Nanobody variants against a Bifidobacterium DUF3168 protein

Our target is a DUF3168 domain-containing protein from Bifidobacterium: MTPSFPGADPSDMLFRLLSAALPGVDVGWDMPSGDGPKCLIILSPGTCPTPITQHMTVSLSCYATQPDGSCDWVAAAGMFSDGVRALLSHRKTRPLVDAAIQSGPIRRHDGQLGIDYAYGEVLLTVATR

Our starting nanobody, numbered sequentially along the chain: EVQLVESGGGLVQAGGSLRLSCAASGFTVSSHPTTWYRQAPGKEREWVAAIQASGTTNYADSVKGRFTISRDNSKNTVYLQMNSLKPEDTAVYYCNVVMIYDNGELDTYWGQGTQVTVSS

Structure prediction before any mutation:
Amino acid sequence: MTPSFPGADPSDMLFRLLSAALPGVDVGWDMPSGDGPKCLIILSPGTCPTPITQHMTVSLSCYATQPDGSCDWVAAAGMFSDGVRALLSHRKTRPLVDAAIQSGPIRRHDGQLGIDYAYGEVLLTVATR
Amino acid sequence: EVQLVESGGGLVQAGGSLRLSCAASGFTVSSHPTTWYRQAPGKEREWVAAIQASGTTNYADSVKGRFTISRDNSKNTVYLQMNSLKPEDTAVYYCNVVMIYDNGELDTYWGQGTQVTVSS
Repeated sequence: MTPSFPGADPSDMLFRLLSAALPGVDVGWDMPSGDGPKCLIILSPGTCPTPITQHMTVSLSCYATQPDGSCDWVAAAGMFSDGVRALLSHRKTRPLVDAAIQSGPIRRHDGQLGIDYAYGEVLLTVATR
Repeated sequence: EVQLVESGGGLVQAGGSLRLSCAASGFTVSSHPTTWYRQAPGKEREWVAAIQASGTTNYADSVKGRFTISRDNSKNTVYLQMNSLKPEDTAVYYCNVVMIYDNGELDTYWGQGTQVTVSS
């Protein structure tokens, strides 16, 4: 839940869109428990470049494992790409007025889980009203 | 109009194999994720496997290593190859797509289902 942004809150739209693009993946704002594929989303507020828009950054952290528990990089990077593709294809869907990739997929290591994951960021422009 | 038609179900002995097909029309299987679910009598519908637009596959823990989801883009068809079948796999199997429209609306489409029965 991210109700503190001065622009319209895109959280519900982002969750619905990413969940539809990533069936069988546990998409959420908090790290999911369990061993299945996961996509952690974090919204960060940014500047207001005009009186009626705000920049926000959404990061995607995508986790997938082989049957032996090791990282499945192809699957993790694929999840990232599918999520970004969905966001960019809907970059004009309310409350978004634009979306552009900033980074990724970058291979990172999660020290808590002991596995690598695919990470990247998308810059969103959100209407204030 | 989006339609999904499952086929390939039947009665099989434990340890046997079946291949389910999901023939799609009204969209292309390479552009939208396609998912298999199953529902045993008296139970909630359970996610089984998905193939994403990129071709990446994911599986429920209960079927990993035994089931394989794939697609043939030229036939606009998604498959579920089920090996080493167990009585617990007995269910109606459904394929599913969620269409994401330009205005942000989501519509969910299901096939009619195909019965799989695994005898011990």

Every structure and binding effect described here comes from prediction, and none from measurement.

1. We begin with A50V in the binder's CDR2 and L106P in CDR3. Ala50 rests on the target's Pro23, and Leu106 on its Arg16 and Ala20. Binding-wise, the variant is predicted to be impaired, so the starting design remains our template. Val50 still meets Pro23, but Pro106 only grazes Ala20, and despite new contacts elsewhere, a hydrogen bond to the target's Asp82 disappears. Proline may restrict the loop, or valine may crowd its site.

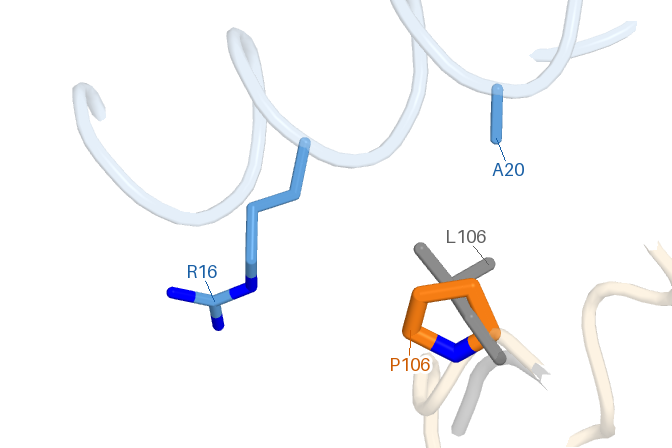
L106P beside the target's Arg16 and Ala20, with the old side chain gray, the new one orange and target residues blue. Only one of the repeated predictions is pictured each time, with dashes for its possible hydrogen bonds; a bond that most other predictions lack is treated as absent in the text.

2. Next come I100V and D102N in CDR3. Ile100 lies against the target's Leu17, Ala20 and His90, while Asp102 makes a backbone hydrogen bond with its Thr93. Predicted affinity is similar to the template's, and we keep neither swap. The shorter Val100 loses Ala20 but gains a backbone bond with His90, and Asn102 pairs backbone to backbone with the target's Arg94. Gains and losses seem to cancel.

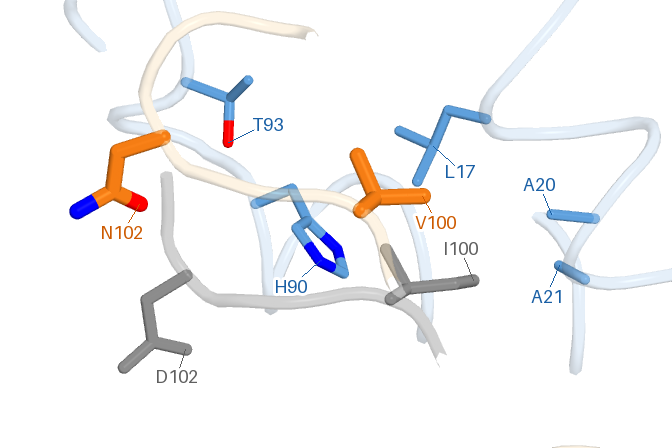
I100V and D102N with the target's Leu17, Ala20, Ala21, His90 and Thr93.

3. Now take A50D with D102L, replacing the alanine on the target's Pro23 and the aspartate bonded to its Thr93. Swapping these in is expected to leave a much weaker binder, so the template stands. No reliable binding arrangement emerges. Pressing a charge against a nonpolar proline ring could be costly, although the leucine may contribute too.

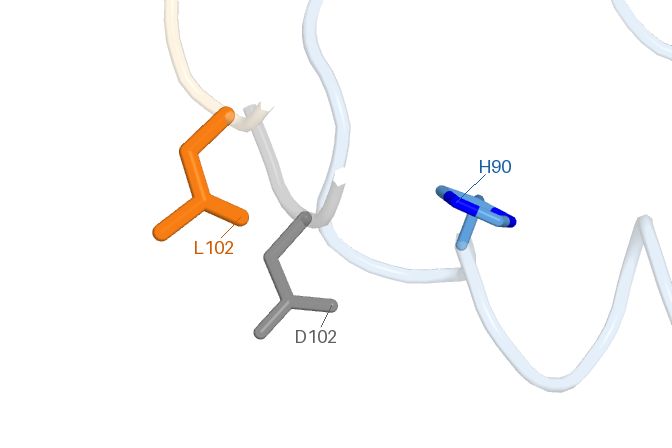
D102L near the target's His90, with the variant laid onto the template's pose.

4. A50F and Q52N both change CDR2, where Ala50 touches the target's Pro23 and Gln52 leans on its Asp82. Once both are in, binding is expected to fall sharply, and we discard them. The complex cannot be placed with confidence. Phenylalanine may be too bulky for the space beside Pro23, but we cannot separate that from shortening residue 52.

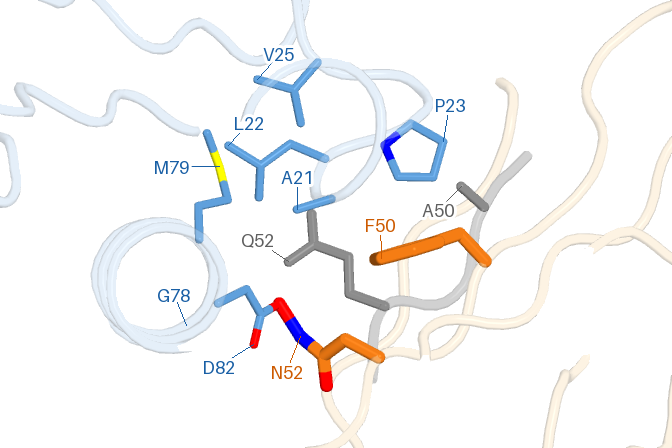
Q52N and A50F among target residues including Leu22, Pro23 and Asp82.

5. N58K is a single swap in CDR2, at an asparagine that contacts the target's Pro37. Our model estimates that it greatly diminishes binding, so the template is unchanged. There is no trustworthy pose to inspect. A long, positive side chain may fit poorly against these target loops, especially with the target's own Lys38 nearby.

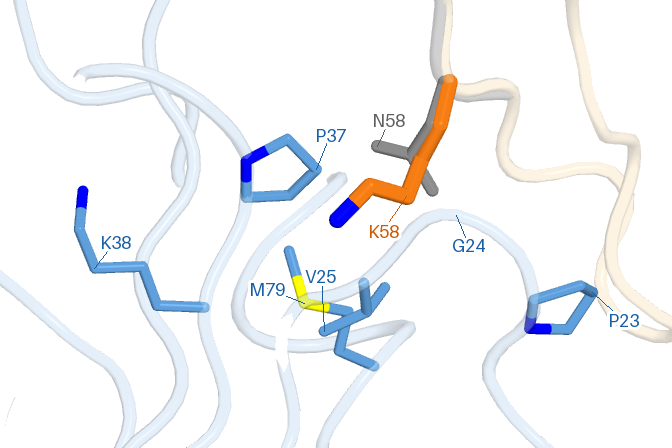
N58K laid onto the template's pose, near target residues including Pro23, Gly24, Pro37 and Lys38.

6. T56V exchanges a hydroxyl for a methyl group in CDR2, where Thr56 sits on Ala75 of a target helix. With this swap, the nanobody may well bind more tightly, as modelled, and it becomes the template. Val56 covers both Ala75 and Gly78, a nonpolar patch that probably suits it better than it suits threonine. The binder's Gln52 now touches Leu22 and hydrogen-bonds to Asp82, while its Asn58 bonds to the backbone of Pro23.

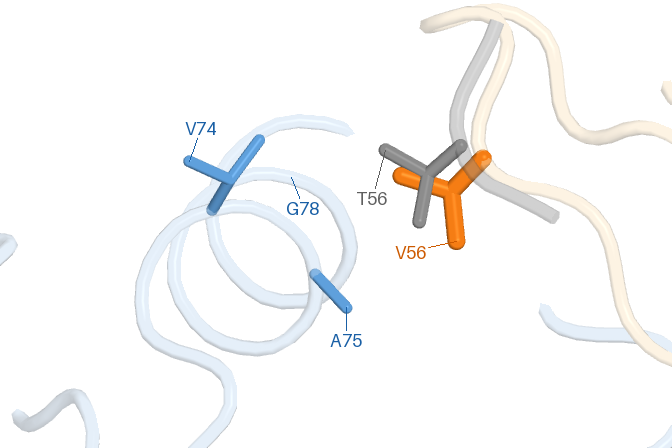
T56V against the target's Val74, Ala75 and Gly78.

7. We turn to A53I in CDR2 and N103D in CDR3. Ala53 only brushes the target's Asp82 and Arg85, and Asn103 hardly reaches its Thr93. Binding is predicted to be essentially unchanged, so neither swap is adopted here. Ile53 extends far enough to lie against Arg85, while Asp103 stays marginal. The added contact apparently counts for little in this combination.

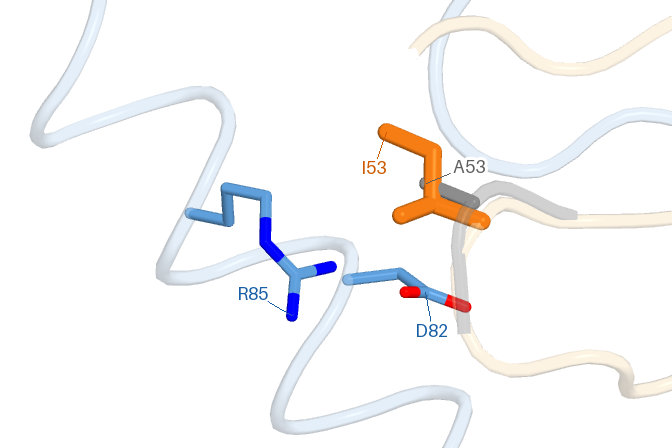
A53I beside the target's Asp82 and Arg85.

8. This variant combines T35N in CDR1 with D102F. Thr35 skims the target's Pro23, and Asp102 has its backbone bond with Thr93. Computed affinity is about that of the template, which we retain. Asn35 makes fuller contact with Pro23, and Phe102 bonds backbone to backbone with the target's Arg94. Position 102 seems to work mainly through backbone bonding, which could explain why such different side chains fit.

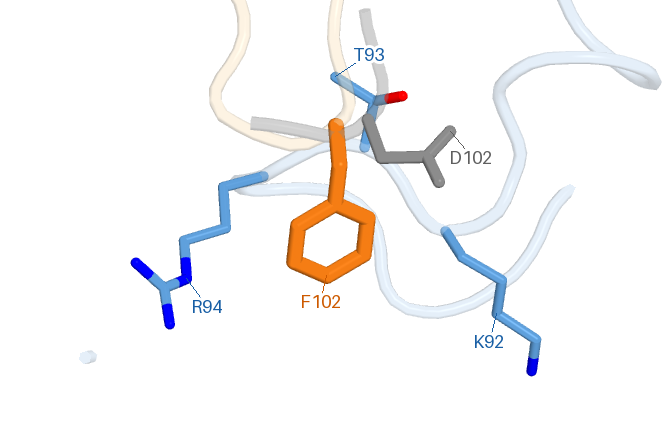
D102F with the target's Lys92, Thr93 and Arg94.

9. V98Y puts an aromatic ring into CDR3, where Val98 rests on the target's Ala20. The swap is predicted to leave a weaker binder, and we drop it. Tyr98 finds no lasting target contact, and although CDR2 picks up some packing, the bond from the binder's Gln52 to Asp82 is lost. The ring may be too large to settle against this helix.

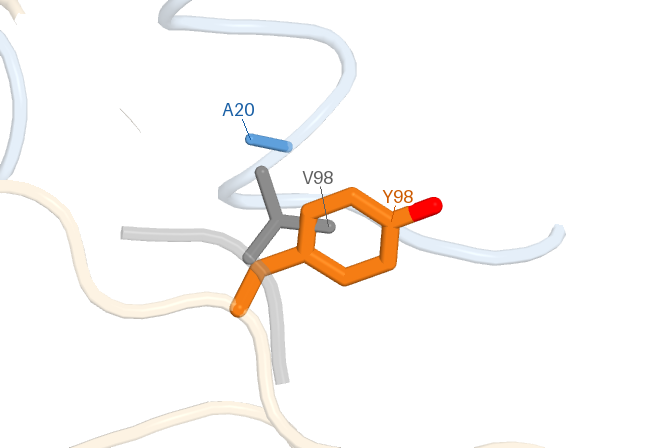
V98Y near the target's Ala20.

10. Back in CDR2, we have S54T and N58S. Ser54 holds the target's Asp82 through side-chain and backbone hydrogen bonds, and Asn58 bonds to the backbone of its Pro23. With both swaps, binding is expected to drop far below the template's, so we keep neither. Thr54 preserves its bonds, but Ser58 merely grazes Pro23 and Gly24, and Gln52 lets go of Asp82. Serine is probably too short at 58, though threonine's extra methyl could also disturb the Asp82 site.

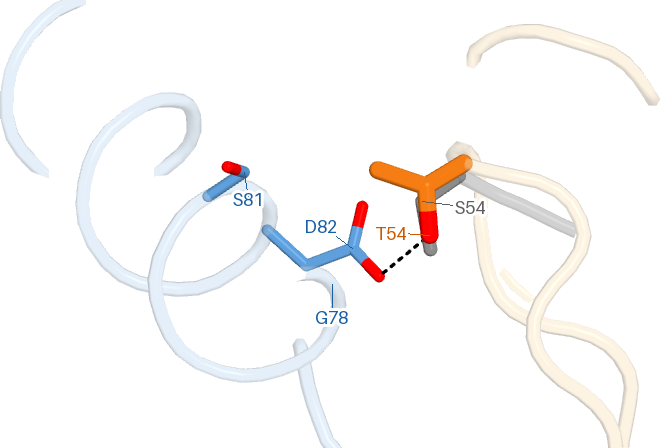
S54T with the target's Gly78, Ser81 and Asp82.

11. Y101R and N103D both sit in CDR3. In the template, Tyr101 has only glancing contact with the target's His90 and Thr93, as Asn103 does with Thr93. Our model estimates that the pair boosts binding, and this is our new template. Both new residues remain peripheral, and the binder even loses packing from Val98 to Ala20 and from Leu106 to Arg16. The contacts do not explain the gain, and neither swap has been tested alone.

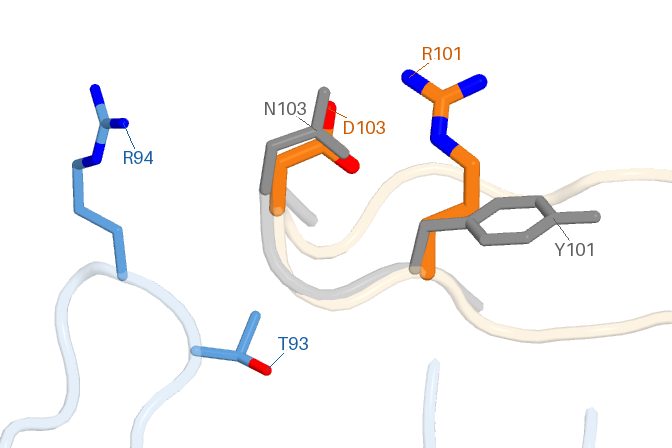
Y101R and N103D near the target's Thr93 and Arg94.

12. Consider S54D with L106A. Ser54 touches the target's Gly78 and bonds to its Asp82, while Leu106 now just skims Ala20. The predictions suggest this variant may well bind far less tightly, so the template stays. It yields no dependable pose. An aspartate facing Asp82 would replace a hydrogen-bond donor with a repelling charge, a plausible cause, though trimming Leu106 may also matter.

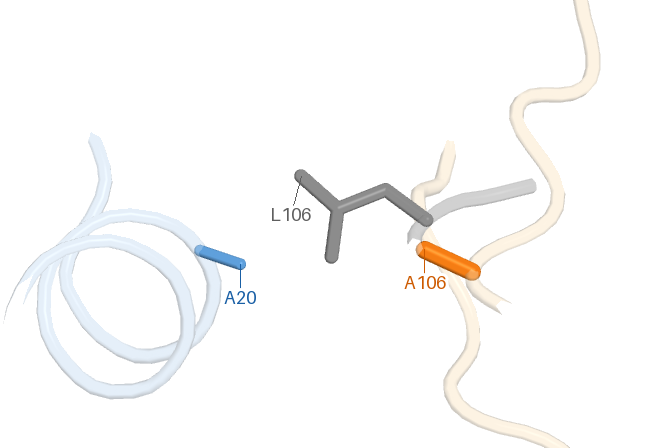
L106A near the target's Ala20, with the variant laid onto the template's pose.

13. I100L rearranges the branching of a side chain that contacts the target's Leu17, Ala20 and His90, at a position also backbone-bonded to His90. In binding terms, the prediction is about unchanged, and we retain isoleucine. Leu100 keeps Leu17 and His90 and adds Met13 and Thr93, but gives up Ala20 and the bond. Neighbouring CDR3 contacts shift too, suggesting this surface accepts several comparable arrangements.

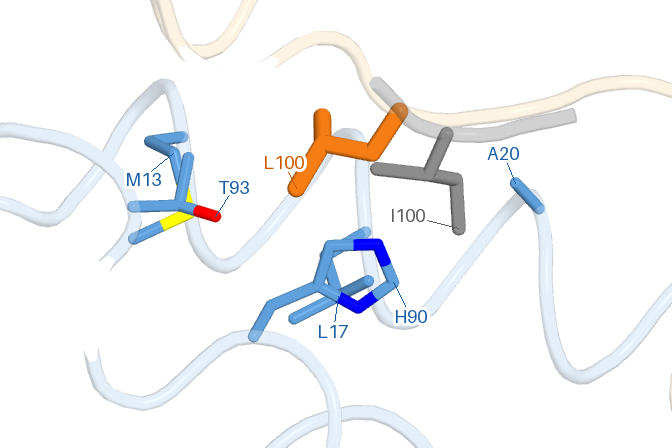
I100L among the target's Met13, Leu17, Ala20, His90 and Thr93.

14. A53G and G104L add a glycine to CDR2 and remove one from CDR3. Ala53 lightly touches the target's Asp82 and Arg85, and Gly104 its Arg16 and Thr93. Predicted affinity is much lower than the template's, and both swaps are set aside. Gly53 only brushes Asp82, while Leu104 reaches Met13 and Thr93 and makes a backbone bond with Arg16. Yet the binder's Gln52 loses its bond to Asp82, and its Asp102 the bond to Thr93. Altered flexibility in either loop could be responsible.

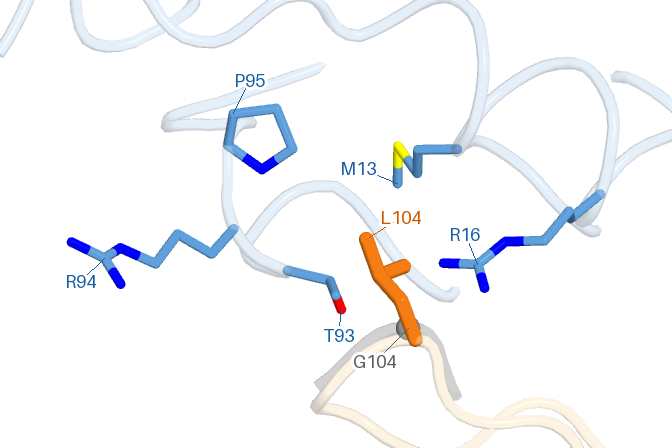
G104L among target residues including Met13, Arg16 and Thr93.

15. D102H, on its own, replaces the CDR3 aspartate that makes a backbone bond with the target's Thr93. Swapping it in should leave an equally good binder, by prediction, so the template holds. His102 keeps that bond and adds contact with the target's Lys92. The negative charge here appears dispensable.

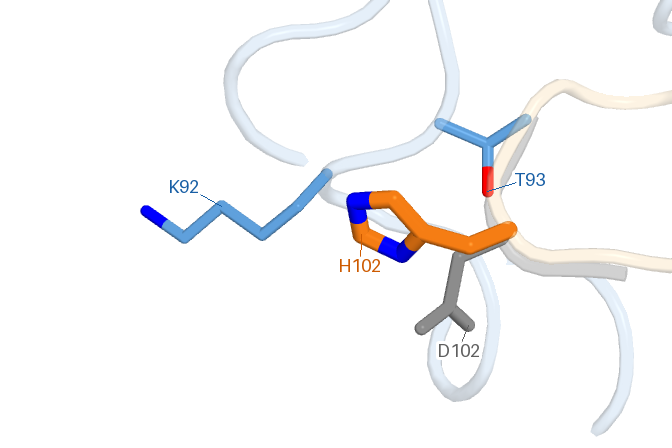
D102H beside the target's Lys92 and Thr93.

16. Q52T and A53I change adjacent CDR2 residues. Gln52 touches the target's Leu22 and bonds to its Asp82, while Ala53 makes faint contact with Asp82 and Arg85. With the pair in place, binding is expected to increase, and the variant becomes the template. Thr52 keeps the Asp82 bond and Ile53 lies against Arg85. The binder's Ser54 adds a bond to the Gly78 backbone, and its Val56 reaches Met79. The compact threonine may let the loop sit closer to the helix, though neither swap is isolated.

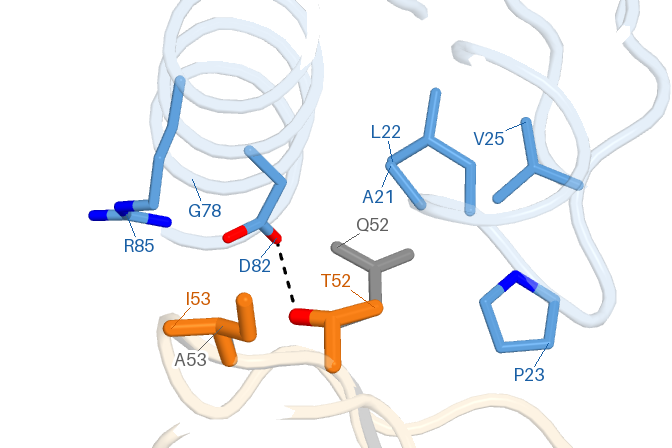
Q52T and A53I among target residues including Leu22, Gly78, Asp82 and Arg85.

17. I100E introduces a charge where Ile100 contacts the target's Leu17, Ala20 and His90. Our model estimates little change in binding, and the template is retained. Glu100 loses Ala20 but still meets Leu17 and His90. Its methylene groups may supply enough packing while the carboxylate stays exposed to water.

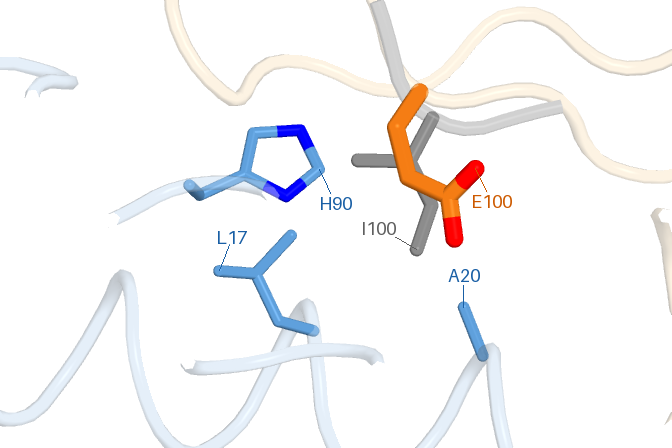
I100E with the target's Leu17, Ala20 and His90.

18. V98L and L106I are conservative CDR3 swaps. Val98 is only just in reach of the target's Ala20, and Leu106 lies along its Arg16. In the prediction, the variant may well bind much as before, so we keep the template. Leu98 gains firmer contact with Ala20, and Ile106 still meets Arg16. Medium-sized aliphatic side chains seem largely interchangeable here.

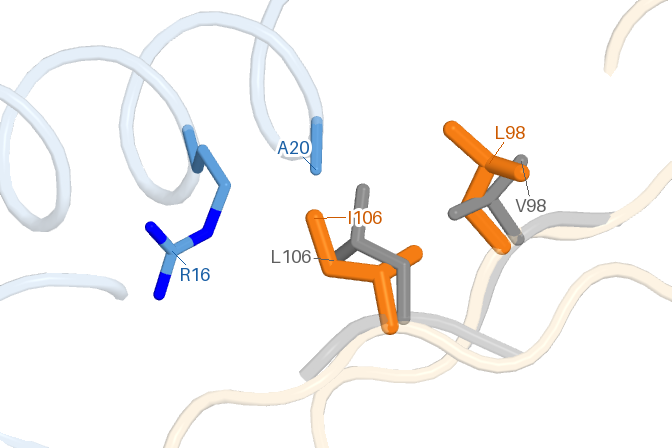
L106I and V98L beside the target's Arg16 and Ala20.

The best design overall is therefore variant 16, carrying Q52T, A53I, T56V, Y101R and N103D. It has a confidently modelled interface and is predicted to bind far better than the starting nanobody.

Its sequence is: EVQLVESGGGLVQAGGSLRLSCAASGFTVSSHPTTWYRQAPGKEREWVAAITISGVTNYADSVKGRFTISRDNSKNTVYLQMNSLKPEDTAVYYCNVVMIRDDGELDTYWGQGTQVTVSS

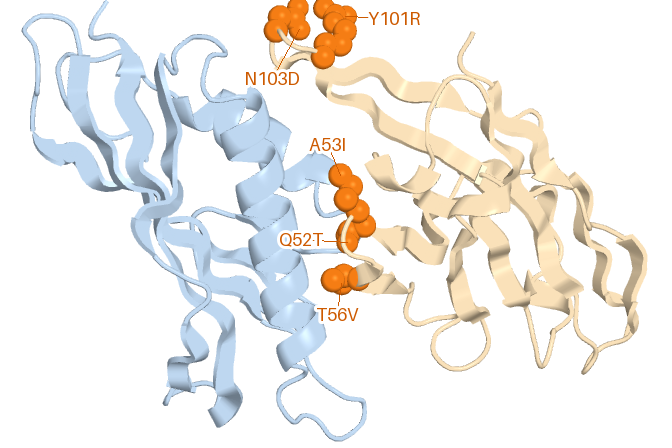
The whole final complex, with the target pale blue, the binder pale orange and side chains that differ from the start as orange spheres.

So what does this target want? The predictions favor a CDR2 fitted closely to the helix running through the target's Ala75 to Arg85. That means small hydroxyl donors for Asp82, from the binder's Thr52 and Ser54, flanked by nonpolar Ile53 on Arg85 and Val56 on Ala75, Gly78 and Met79. Around the target's Pro23 and Gly24, they favor keeping the binder's Pro33, Trp47 and small Ala50, with Asn58 bonding to the target backbone.

CDR3 looks more forgiving. Position 100 needs a side chain that reaches the target's Leu17 and His90, 102 and Gly104 contribute backbone bonds with Thr93 and Arg16, and medium aliphatic residues suit 98 and 106. Arg101 with Asp103 is favored, for reasons the contacts leave open.

The predictions argue against lysine at 58 and tyrosine at 98. On the less certain evidence of paired swaps, they also discourage enlarging Ala50, changing Ser54, shortening Asn58, putting proline or alanine at 106, and combining glycine at 53 with leucine at 104.